Substitutions in a minibinder against Photobacterium TusB

The target is TusB from Photobacterium, a subunit of a sulfurtransferase complex. The site centers on a helical stretch near its C-terminus, with neighboring strands and loops forming the edges. The binder is an 83-residue minibinder that faces this site with its first and third helices.

Target sequence: MLHIFTRSPFQSQAFSDAAAIISKNDSILLIQDAVIAATVEKSPIFQFHDAGVKIYLLAEDIVARGLQGKLRVDVNVVDYKGFVGLTVDNEAQMKWA

Starting binder sequence: SLAAMIERNRQIILEVKEFLEPKAVEKLAERPDLGEGERERVAREVARELDRIFDEAVRNPGRGLIEVLMEMADAVNRVPREN

On the target, Tyr80, Phe83, Val84 and Val88 form a largely hydrophobic surface, bordered by the charged Lys81, Asp89, Glu91 and Lys95. All structures and effects on binding described here come from computer prediction, with no laboratory measurement behind them. Each candidate makes one substitution in the best design so far, which at first is the starting binder.

Candidate 1. F19W enlarges an aromatic residue in the binder's first helix, where Phe19 rests against the target's Lys81 and Gly85. The substitution is predicted to reduce affinity and is dropped. Trp19 still reaches Gly85 but trades Lys81 for Val84. Elsewhere, the binder's Ile66 picks up the target's Leu58, while the binder's Lys23 loses its salt bridge to the target's Asp89. The larger indole ring probably cannot sit as the phenyl ring does without disturbing its neighbors.

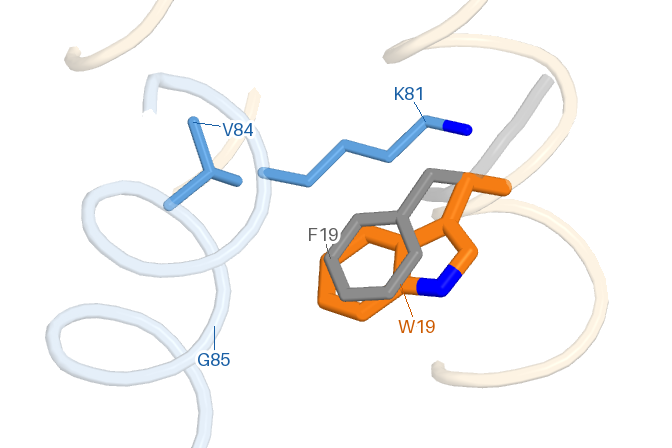
F19W beside the target's Lys81, Val84 and Gly85, with the old side chain in gray, the new one in orange and target residues in blue. Dashes in these pictures mark polar contacts in a single prediction; the discussion ignores those that don't recur across predictions.

Candidate 2. I12F puts an aromatic ring in the first helix in place of Ile12, which touches the target's Tyr80. Predicted binding deteriorates sharply. Phe12 still touches Tyr80, and the binder's Lys27 even gains a hydrogen bond to the backbone of the target's Val88, so the contacts do not explain the drop. One possibility is that the space beside Tyr80 suits a compact side chain and cannot easily hold a rigid ring.

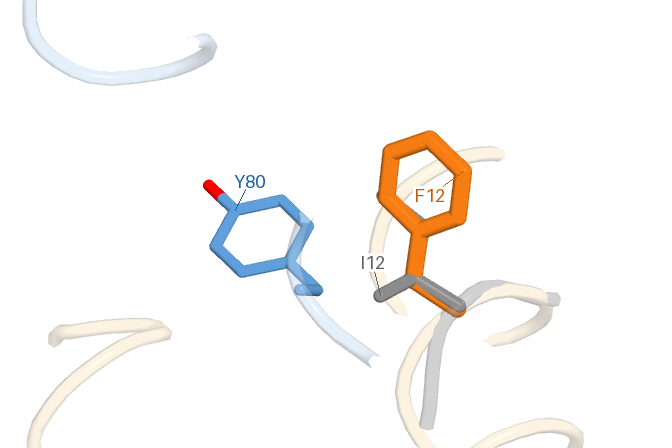
I12F beside the target's Tyr80.

Candidate 3. L20F replaces Leu20, a first-helix residue that lies against the target's Val84. With it, the binder is expected to fall far short of the best design so far. Phe20 spreads across the target's Val84, Gly85 and Val88, but the binder's Phe19 loses the target's Gly85, and the salt bridge from binder Lys23 to target Asp89 disappears. The ring seems to win its wider footprint by crowding other residues on the same helix, a reminder that touching more of the target need not mean fitting it better.

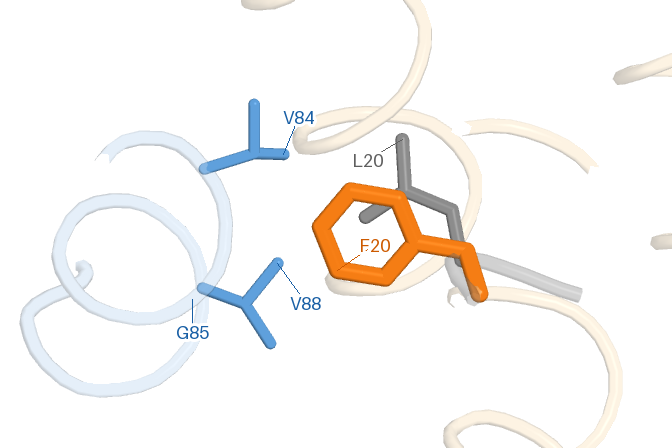
L20F with the target's Val84, Gly85 and Val88.

Candidate 4. F19M swaps the ring of Phe19, next to the target's Lys81 and Gly85, for a flexible hydrophobic chain. The prediction is affinity-neutral, and Phe19 stays. Met19 keeps Lys81 and reaches Val84 in place of Gly85. The binder's Leu20 and Lys27 both come into contact with the target's Val88, with Lys27 also hydrogen bonding to its backbone. Taken with the tryptophan result, this suggests that position 19 does not need an aromatic ring but has limited room for extra bulk.

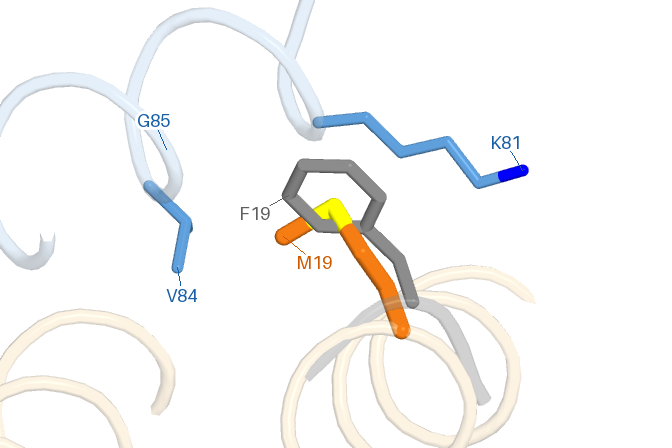
F19M with the target's Lys81, Val84 and Gly85.

Candidate 5. R81E reverses a charge at the end of the binder's third helix, where Arg81 lies against the target's Glu91 and forms a salt bridge with it. Modelled binding remains comparable, and the substitution is not kept. Glu81 has no lasting contact with the target. Losing the bridge at no clear cost suggests that it contributes little, as is common for exposed ion pairs that compete with water.

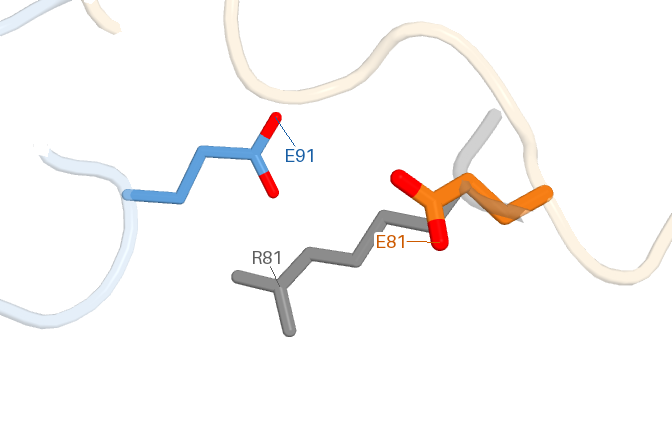
R81E near the target's Glu91.

Candidate 6. L69E introduces an acid into the third helix at Leu69, which sits among the target's Tyr80, Phe83 and Val84. This version is predicted to bind much more weakly than the best design so far. Glu69 still meets Tyr80 and Val84 but loses Phe83, and the binder's Ile66 gains the target's Leu58. The likely problem is a charge in a hydrophobic patch, where the carboxylate must give up water without finding a partner.

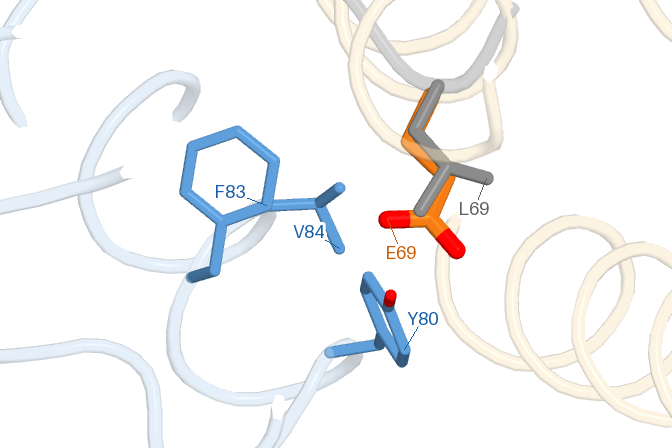
L69E among the target's Tyr80, Phe83 and Val84.

Candidate 7. R81K keeps the positive charge of the binder's Arg81, the salt bridge partner of the target's Glu91, on a shorter side chain. It comes out as neutral for predicted affinity, so arginine remains. Lys81 of the binder touches Glu91 without forming the bridge. With lysine and glutamate faring alike, the sign of the charge here appears to matter little.

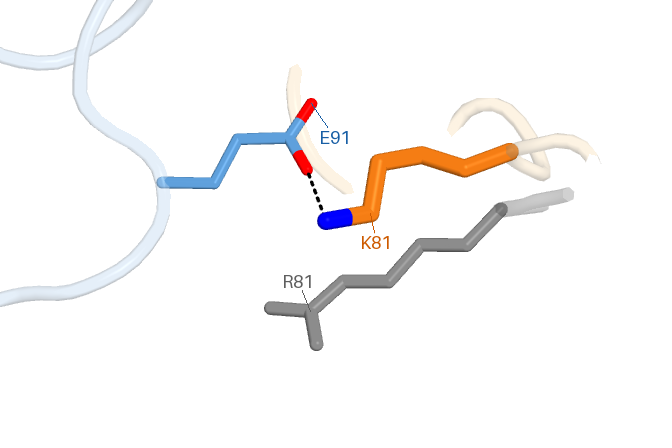
R81K near the target's Glu91.

Candidate 8. L69R places a long, positively charged side chain where the binder's Leu69 meets the target's Tyr80, Phe83 and Val84. Computed binding falls steeply. The prediction does not settle on a reliable bound arrangement, so no new contacts can be described. Since both charges do badly, the position most likely needs a nonpolar side chain, and arginine's size may add to the difficulty.

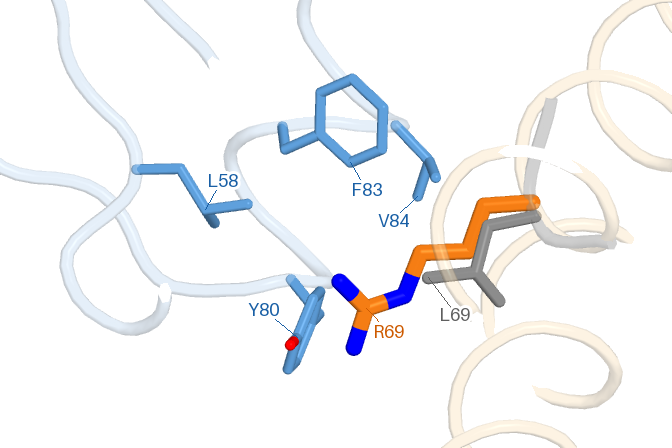
L69R laid onto the earlier design's pose, with the target's Leu58, Tyr80, Phe83 and Val84.

Candidate 9. P80L replaces the binder's Pro80, near the end of the third helix, which has no persistent contact with the target. With this substitution the binder is predicted to outbind the best design so far, and it is carried forward. Leu80 makes no lasting contact either, but other residues shift. The binder's Asp74 forms a salt bridge with the target's Lys95, and the binder's Lys23 reaches the target's Gly85. The binder's Lys27 gives up its bridge to the target's Glu91 and settles against Val88. The benefit is presumably indirect: proline restricts the backbone and cannot donate a helical hydrogen bond, so replacing it may let the helix end sit more favorably.

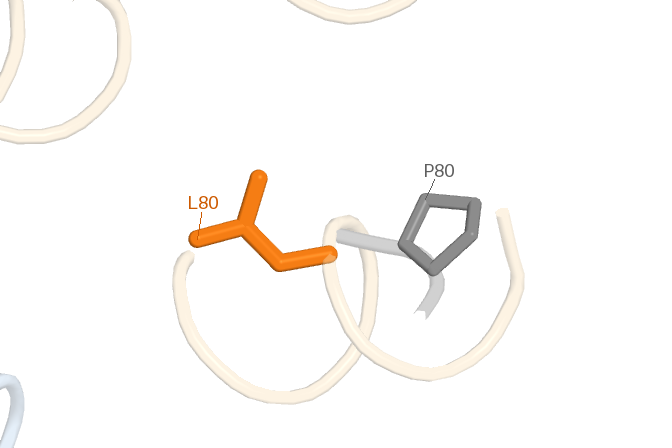
P80L, with no target residue close enough to be drawn.

Candidate 10. R81S, made in the design that now carries Leu80, shortens the binder's Arg81, which still bridges to the target's Glu91. The predicted effect on affinity is neutral, and the substitution is left out. Ser81 only grazes Glu91. Even a small, uncharged residue is enough here, which again suggests that the bridge is dispensable.

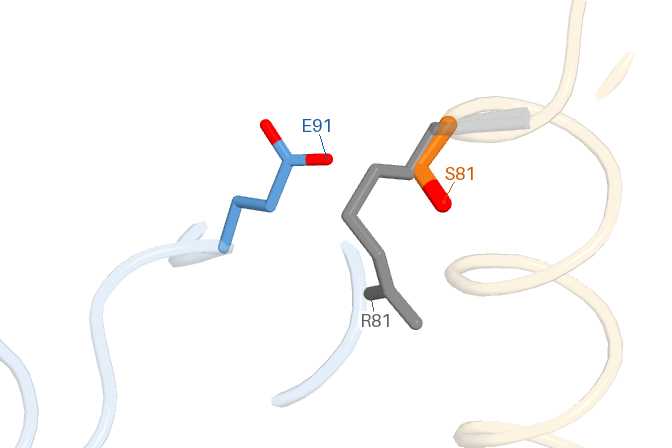
R81S near the target's Glu91.

Candidate 11. V76F enlarges Val76, a third-helix residue in contact with the target's Val88. Predicted binding stays about level, and valine is retained. Phe76 holds on to Val88 while the surroundings rearrange. In binder-to-target order, Leu20 gains Val88, Leu69 gains Val84, and Lys27 leaves Val88 to form a salt bridge with Asp89, while Phe19 loses Val84 and Lys23 loses Gly85. There seems to be room for a larger hydrophobic group, with gains and losses roughly cancelling.

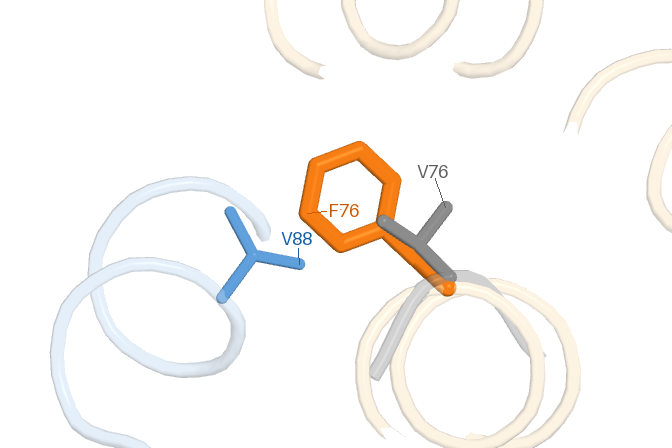
V76F beside the target's Val88.

Candidate 12. N77W puts a large aromatic residue in the third helix in place of Asn77, which hydrogen bonds to the backbone of the target's Thr87. The resulting binder is expected to underperform the best design so far. Trp77 keeps a hydrogen bond to that backbone and lies against the target's Val88, Asn90 and Glu91. The binder's Leu20 and Lys27 also gain contacts with Val88, and its Leu69 with Val84. However, the binder's Val76 and Lys23 both lose Val88, and Lys23 loses Gly85 as well. The indole may displace well-fitted neighbors while covering a fairly polar edge that offers it little in return.

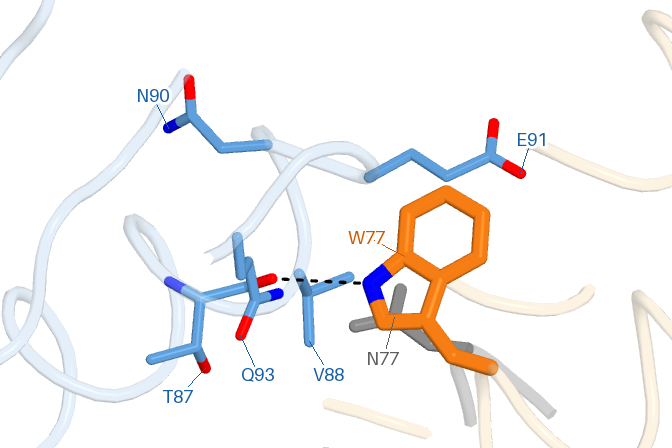
N77W with the target's Thr87, Val88, Asn90, Glu91 and Gln93.

Candidate 13. V76K brings a positive charge to the spot where the binder's Val76 meets the target's Val88. The model predicts a large loss of affinity. Lys76 still touches Val88, and the binder's Leu69 gains the target's Val84, but the binder's Lys23 and Lys27 both come away from Val88, and Lys23 also from Gly85. Because the bulky phenylalanine is tolerated here, charge is a likelier cause than size. The ammonium group sits poorly by a nonpolar residue and may repel the binder's nearby lysines.

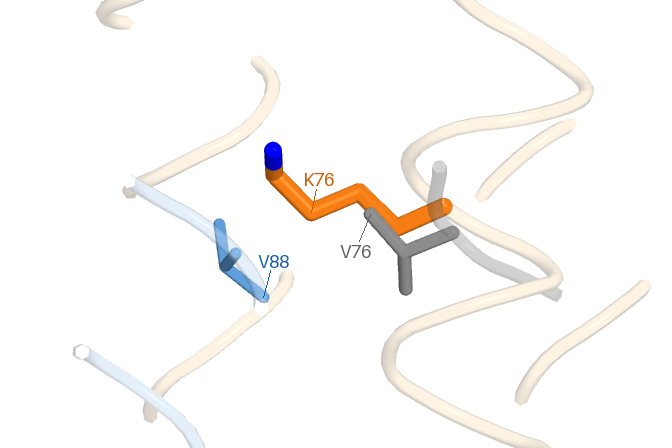
V76K beside the target's Val88.

Candidate 14. A73G removes the methyl group of Ala73, a third-helix residue that only brushes the target's Val84, Thr87 and Val88. Predicted binding improves, and this becomes the best design so far, carrying both Gly73 and Leu80. Gly73 has the same marginal contacts as alanine. Elsewhere, the binder's Val16 gains the target's Tyr80, and the target's Val84 picks up the binder's Leu69 while losing its Phe19. Glycine usually costs some helix stability, but here the missing methyl may let the two helical surfaces seat more closely. The contacts alone do not establish that.

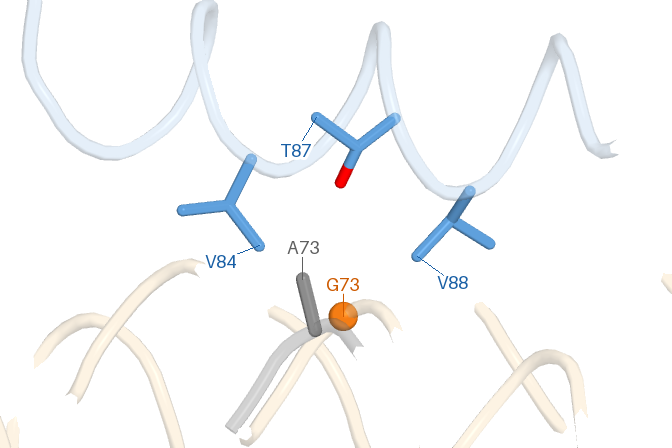
A73G facing the target's Val84, Thr87 and Val88.

Candidate 15. K23R exchanges one basic residue for another in the first helix, where Lys23 runs along the target's Gly85 and Val88 and forms a salt bridge with Asp89. This binder is expected to track the best design so far closely, so lysine stays. Arg23 preserves the bridge but loses the contacts with Gly85 and Val88. Either positive side chain seems adequate opposite Asp89.

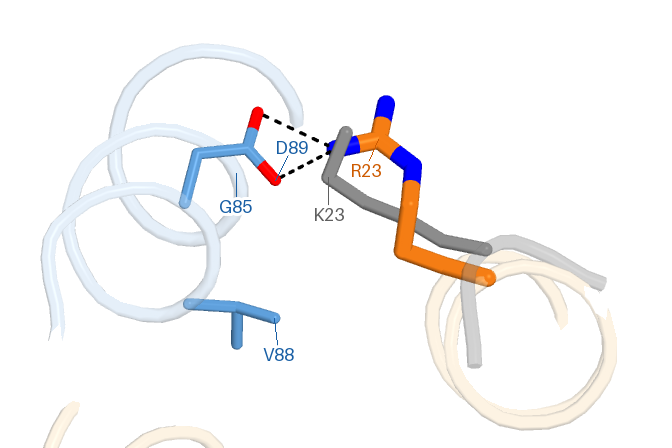
K23R with the target's Gly85, Val88 and Asp89.

Candidate 16. R81V puts a small hydrophobic residue in place of the binder's Arg81, still paired with the target's Glu91. It is affinity-neutral in the prediction and is not adopted. Val81 touches Glu91 but cannot form a salt bridge. Acidic, basic, small polar and nonpolar replacements have all given similar results, so this position probably adds little to the interface.

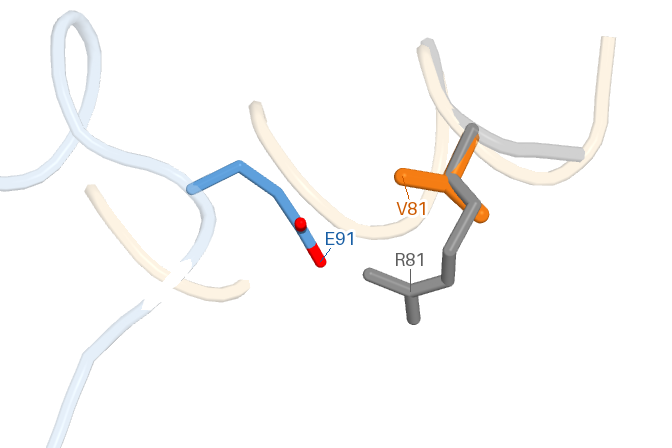
R81V near the target's Glu91.

Candidate 17. I12V trims one carbon from the binder's Ile12, next to the target's Tyr80. Computed binding is essentially unchanged, and isoleucine is kept. Val12 maintains the Tyr80 contact. Set against the large drop with phenylalanine, this suggests that the position accepts slightly less volume far more readily than it accepts a ring.

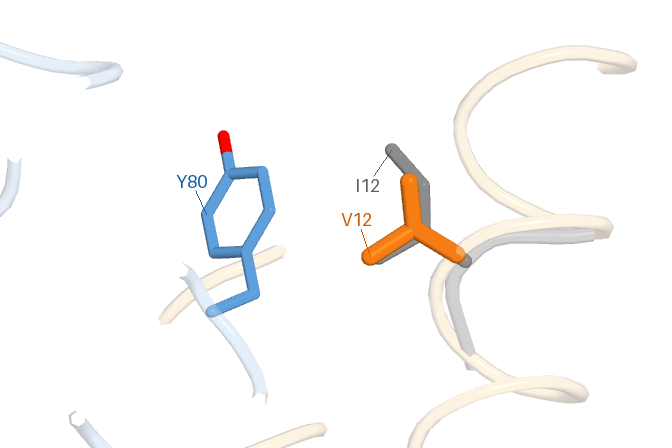
I12V beside the target's Tyr80.

The best design overall is candidate 14, which differs from the start by A73G and P80L. It is predicted to bind far better than the starting binder, and its interface is modelled with confidence.

Final binder sequence: SLAAMIERNRQIILEVKEFLEPKAVEKLAERPDLGEGERERVAREVARELDRIFDEAVRNPGRGLIEVLMEMGDAVNRVLREN

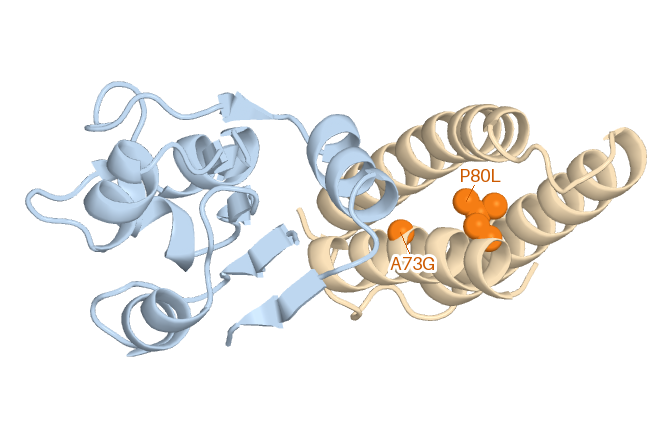
The whole final complex, with the target in pale blue, the binder in pale orange and the side chains that differ from the start as orange spheres.

So what does this target want from a binder? The predictions favor closely fitted, nonpolar cover for its Tyr80, Phe83, Val84 and Val88. On the binder, that means leucine at 69, isoleucine or valine at 12, leucine at 20, phenylalanine or methionine at 19, and valine or phenylalanine at 76. The binder's Val16, Leu65, Ile66 and Met70 complete this surface in the model, although none was varied. The predictions also favor glycine over alanine at binder position 73 and leucine over proline at 80, both of which appear to help through the fit of other residues.

Around the rim, the predictions accept lysine or arginine at binder position 23, opposite the target's Asp89, and prefer asparagine to tryptophan at 77, by the backbone of the target's Thr87. The binder's Asp74 pairs with the target's Lys95, though that bridge was not tested on its own, and binder position 81 tolerates every replacement tried. What the predictions disfavor most is a charge at 69, lysine at 76, and phenylalanine at 12 or 20, with a smaller penalty for tryptophan at 19 or 77.